Engineer: An aspartate on a target helix is ringed by side chains from our starting nanobody. The target is a K Homology domain-containing protein from Candidatus Pacearchaeota archaeon, with this sequence: MQEIYIENIRKVLQNKKELEKKLDIKITNRGKNLFVEGEADNEFTAMQVMEAINCNFSVQRALSLNEDNIILQKINIKDITKRNDLERVRARIIGTQGKTLKTLNNLTECSISINNNRVGIIGPAQEIEDAVDALTSIINGSKQSNIYSRLEKRRKYKKENSPGTDLEDDLSL

The nanobody starts as: EVQLVESGGGLVQAGGSLRLSCVASGIGANLNFMAWYRQPPGNERDWVATIFLSGTNYADSVKGRFTVSRDNAKNTLYLQMNSLEPEDTATYYCWDILQQIWGQGTLVTVSS

How do we judge substitutions?

Analyst: Every structure and binding change here is computed, not measured. Each candidate is compared with the template, the best design so far. Numbering runs sequentially along each chain, and that aspartate is the target's D79.

Engineer: Take F52→L in CDR2 with L98→I in CDR3. F52 rests on target I80, T136 and N140; L98 lies against Q73 and V132, its backbone hydrogen-bonding to Q73.

Analyst: The candidate ranks lower and has no reliable pose. Losing the ring or moving the branch point could loosen the fit.

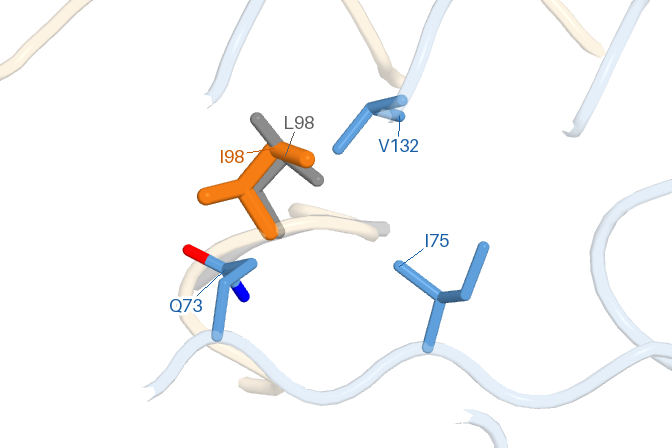
L98→I beside target Q73, I75 and V132, with the old side chain gray, the new one orange and target residues blue. In every panel, a dashed line is a polar contact in that particular model; the text follows the consensus of the predictions, so the two can differ.

Engineer: What about F52→W with Q100→M? Q100, in CDR3, only grazes target K74.

Analyst: That is predicted to boost binding greatly, and becomes the template. W52 spans target D133, T136, S137 and N140 and hydrogen-bonds to S137, while binder N30 gains a bond to E129. M100 finds no stable contact, so the broader ring and its NH are the likelier cause, though neither substitution is isolated.

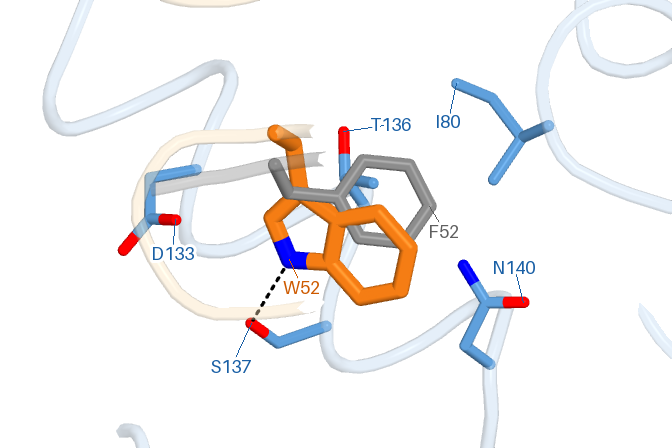
F52→W with target I80, D133, T136, S137 and N140.

Engineer: And L98→Q alone, replacing the leucine against target Q73 and V132?

Analyst: It ranks lower. Glutamine adds a hydrogen bond to Q73 but leaves V132, and binder N30 loses E129. The polar bond apparently cannot repay the lost hydrophobic contact.

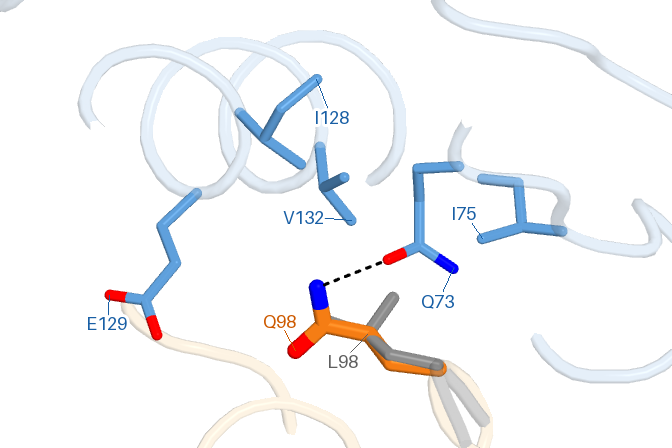
L98→Q with target Q73, I75, I128, E129 and V132.

Engineer: Suppose L98→Y comes with W95→N. In CDR3, W95 presses against target D79 and hydrogen-bonds to it.

Analyst: The pair is expected to hurt badly, and no dependable pose emerges. Asparagine probably cannot fill the tryptophan's space, though the tyrosine may share the blame.

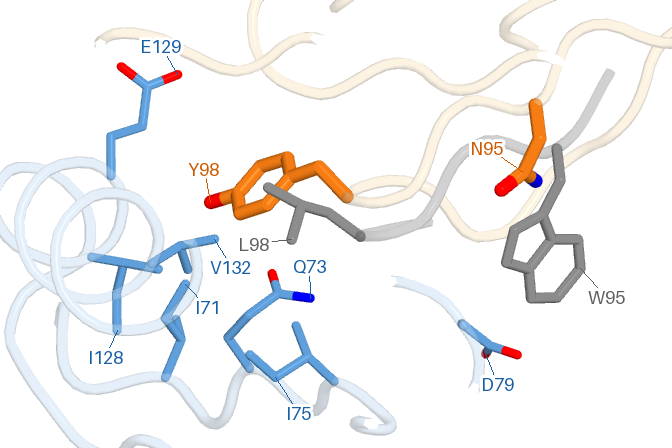
L98→Y and W95→N amid target residues including Q73, D79 and V132.

Engineer: In CDR2, L53→T and N57→D? L53 touches target E129 and D133; N57 hydrogen-bonds to N140 and the backbone of I80.

Analyst: This ranks far lower. T53 keeps only D133, and D57 still touches N140 but loses its hydrogen bonds. Aspartate lacks the amide's donor group, a plausible part of the cost.

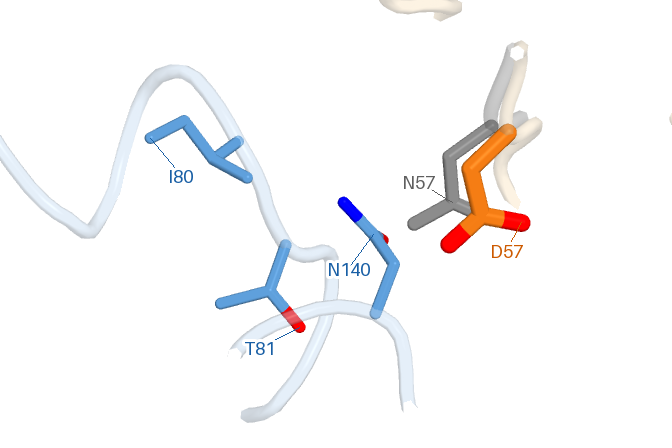
N57→D with target I80, T81 and N140.

Engineer: How does L98→I do by itself at target Q73 and V132?

Analyst: It is predicted to diminish binding. Isoleucine keeps the same partners, although binder N30 loses its bond to E129. The local contacts don't explain the drop.

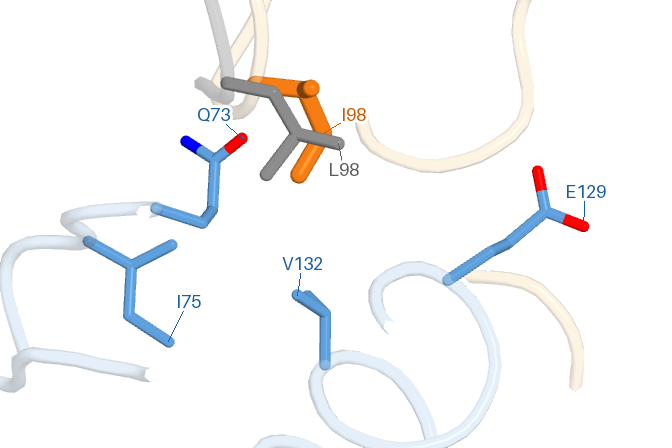
L98→I with target Q73, I75, E129 and V132.

Engineer: Consider W52→E with W95→S. W52 covers the target helix from D133 to N140, and W95 meets D79.

Analyst: The prediction is severely damaging, with no trustworthy pose. Both large rings go, and glutamate would bring negative charge near D133; any of that could matter.

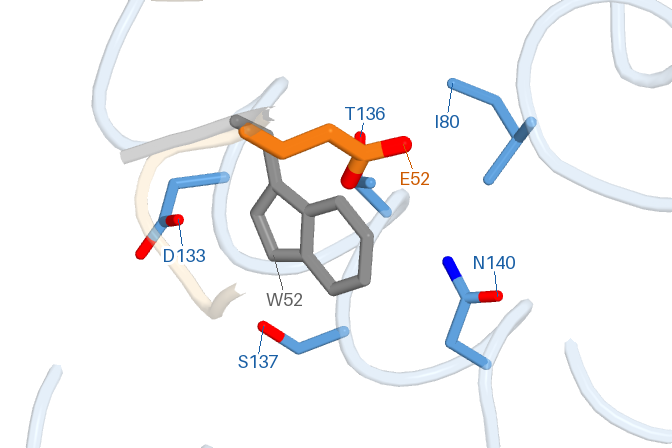
W52→E, laid onto the template's pose, with target I80, D133, T136, S137 and N140.

Engineer: In CDR1, N30→E and F33→V? N30 hydrogen-bonds to target E129, and F33 lies across E129, V132 and D133.

Analyst: The candidate ranks much lower and cannot be placed with confidence. Glutamate may repel E129, and valine is probably too short to replace the ring.

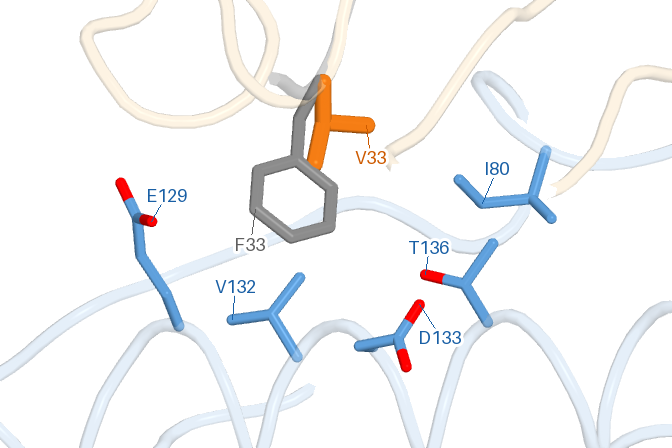
F33→V, laid onto the template's pose, with target I80, E129, V132, D133 and T136.

Engineer: Then F33→K with L98→Y, where both old side chains touch target V132?

Analyst: Together they are expected to hurt greatly, leaving the pose uncertain. Lysine might seem suited to the nearby acids, but either its charge or tyrosine's hydroxyl could sit poorly against V132.

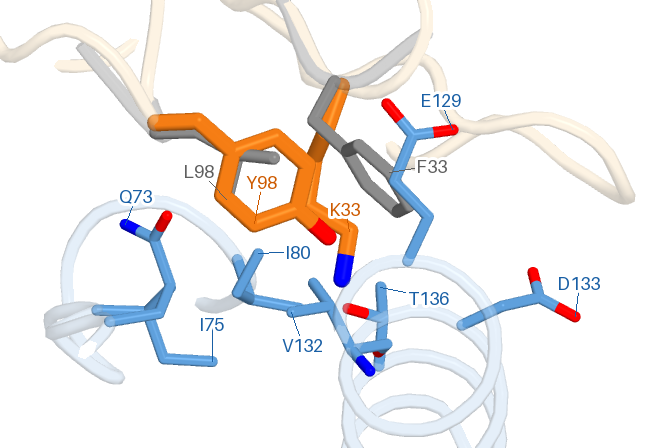
F33→K and L98→Y, laid onto the template's pose, near target residues including Q73, E129, V132 and D133.

Engineer: What of L31→T with L98→F? L31, in CDR1, has no lasting target contact; L98 still meets Q73 and V132.

Analyst: This ranks higher, and both substitutions enter the template. F98 keeps the backbone bond and leucine's partners while reaching target I75, I128 and E129. Binder M100 settles against K74 and I75, though N30 lets go of E129. T31 stays off the interface, so the ring filling a largely hydrophobic patch is the likelier explanation.

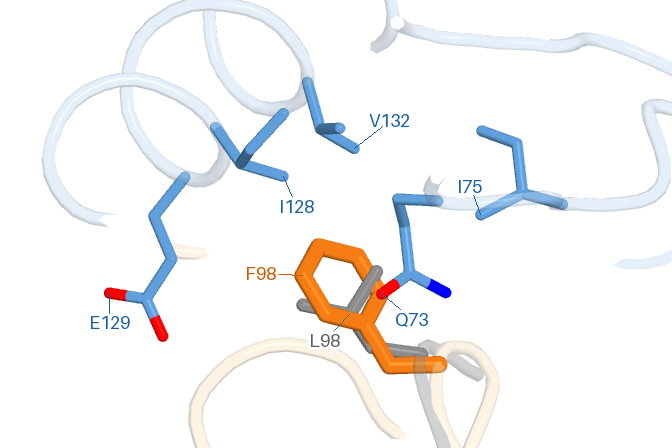
L98→F with target Q73, I75, I128, E129 and V132.

Engineer: Now F33→V with F98→L, replacing two rings that both touch target E129 and V132?

Analyst: Predicted binding is sharply diminished, with no convincing pose. Leucine served at 98 in earlier templates, which casts suspicion on V33 without isolating it.

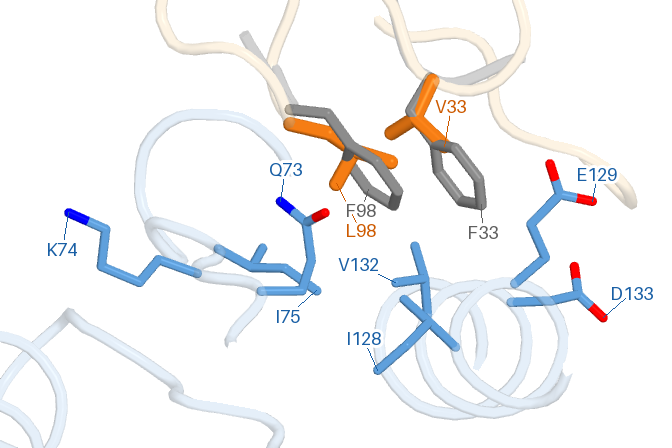
F98→L and F33→V among target residues including I75, I128, E129, V132 and D133.

Engineer: And T50→V in CDR2? T50 touches target I80 and hydrogen-bonds to the backbone of D79.

Analyst: It is predicted to be advantageous and is carried forward. Valine gives up the bond but stays on I80. Binder I97 now reaches I80 too, W47 leans on D79, and N32 on E129. A methyl replacing the hydroxyl seems to suit this nonpolar spot.

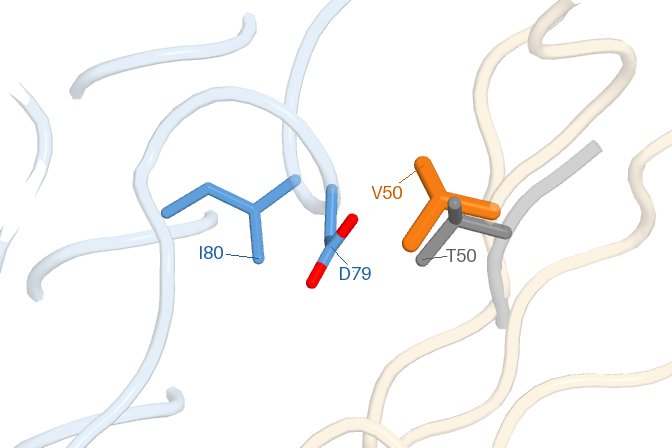
T50→V with target D79 and I80.

Engineer: Take V50→E with I97→R. Both old residues touch target I80, and I97, in CDR3, also meets I75 and D79.

Analyst: That ranks far lower, without a credible pose. Arginine could in principle pair with D79, but burying charges against isoleucines is probably too costly.

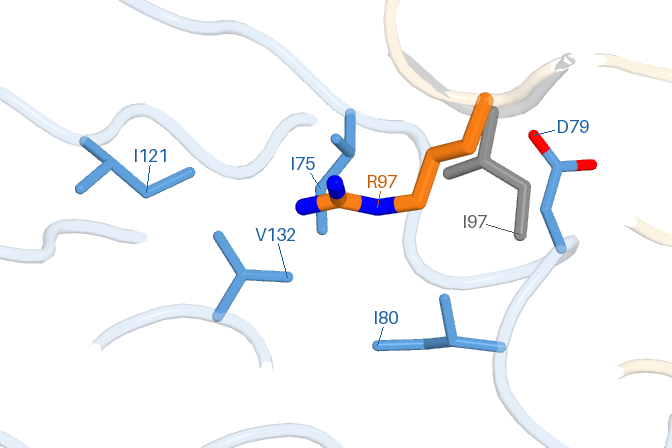
I97→R, laid onto the template's pose, with target I75, D79, I80, I121 and V132.

Engineer: What does F33→L do alone, where the ring covers target E129, V132 and D133?

Analyst: It is expected to hurt substantially. Leucine merely brushes I75, V132 and T136. Binder I97 loses I80, and the salt bridge to target K82 passes from binder D60 to D46. Hydrophobicity alone seems insufficient; the ring's size and flat shape probably matter.

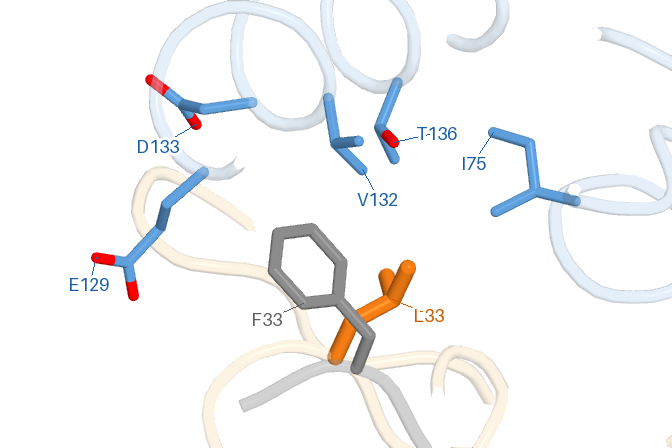
F33→L with target I75, E129, V132, D133 and T136.

Engineer: How about N32→K with M100→Y? N32, in CDR1, hydrogen-bonds to target E129; M100 rests on K74 and I75.

Analyst: The pair ranks much lower. K32 forms a salt bridge with E129, but Y100 keeps only K74, and binder F98 loses E129. The bridge apparently cannot offset the lost packing, though either substitution could be responsible.

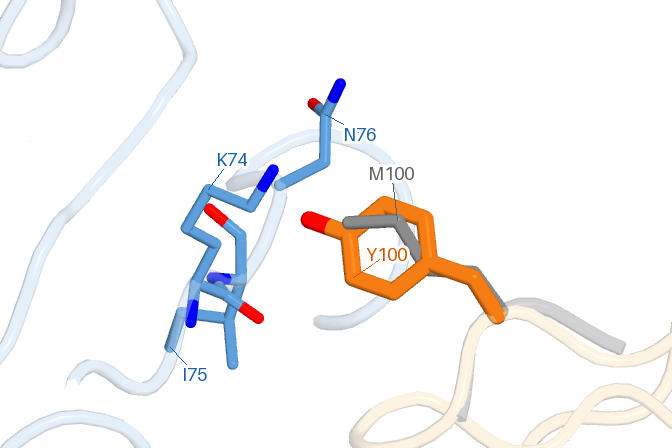
M100→Y with target K74, I75 and N76.

Engineer: Then V50→I with L53→E? V50 sits on target I80, and L53 on E129 and D133.

Analyst: This is predicted to be very damaging. I50 keeps I80. E53 makes a salt bridge with target R154 but lies near the acidic D130 and D133, and binder F33 slips off E129 and D133. Repulsion is the likely cause, though the bulkier I50 may contribute.

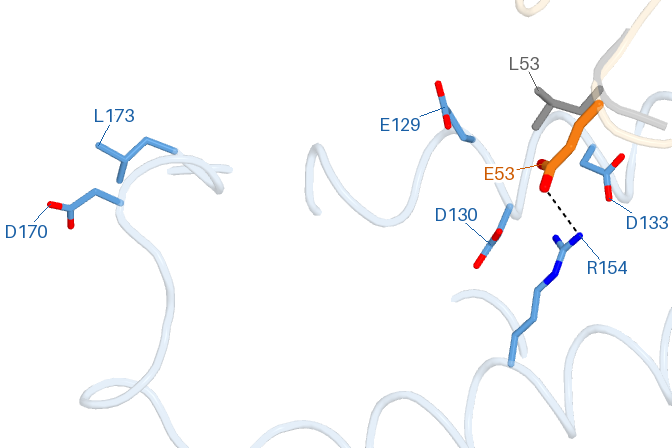
L53→E near target residues including E129, D130, D133 and R154.

Engineer: And N30→P with L53→A? N30 now only skims target E129, while L53 lies against it and D133.

Analyst: The candidate ranks lower. P30 has no persistent contact and A53 keeps only D133. Binder F33 shifts from E129 and D133 toward I75, I80 and T136. Leucine may help hold that arrangement, or proline may reshape CDR1.

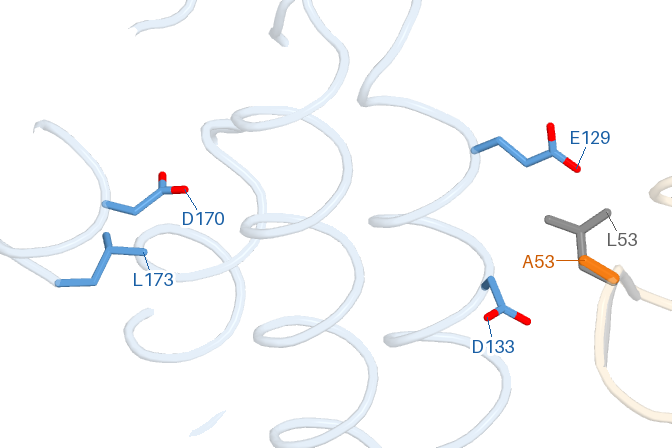
L53→A with target E129, D133, D170 and L173.

Engineer: Which design is best overall, and what does this target want?

Analyst: The template with L31→T, T50→V, F52→W, L98→F and Q100→M ranks far higher than the start and has a confidently predicted interface. Its sequence is: EVQLVESGGGLVQAGGSLRLSCVASGIGANTNFMAWYRQPPGNERDWVAVIWLSGTNYADSVKGRFTVSRDNAKNTLYLQMNSLEPEDTATYYCWDIFQMIWGQGTLVTVSS

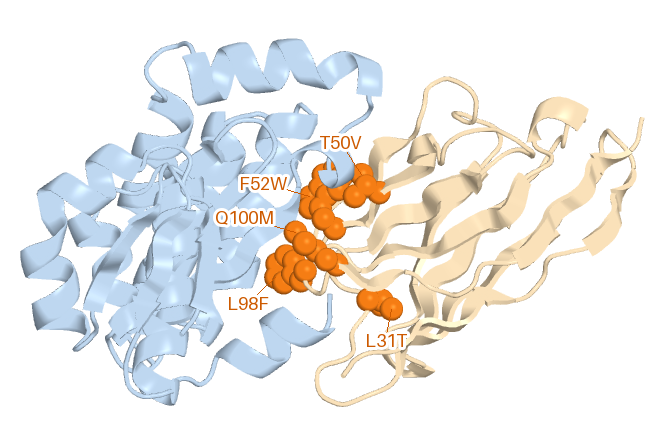
The final complex, target pale blue and binder pale orange, with side chains that differ from the start as orange spheres.

Analyst: The predictions favor aromatic rings along the target helix: binder F33 over V132 and D133, W52 bonding to S137, and F98 reaching across to I75 and I128. Around target I80 they favor nonpolar V50 and I97, with W95 and Y37 donating hydrogen bonds to D79. At the edges, they support keeping neutral N32 by E129, L53 by D133, N57 by N140 and M100 by I75, although these substitutions come only in pairs.

They disfavor shrinking the rings, and glutamine or isoleucine at 98. Candidates that put charge on the hydrophobic patches or acid beside the target's acids also rank lower. A new hydrogen bond or salt bridge is not expected to compensate here when packing is lost.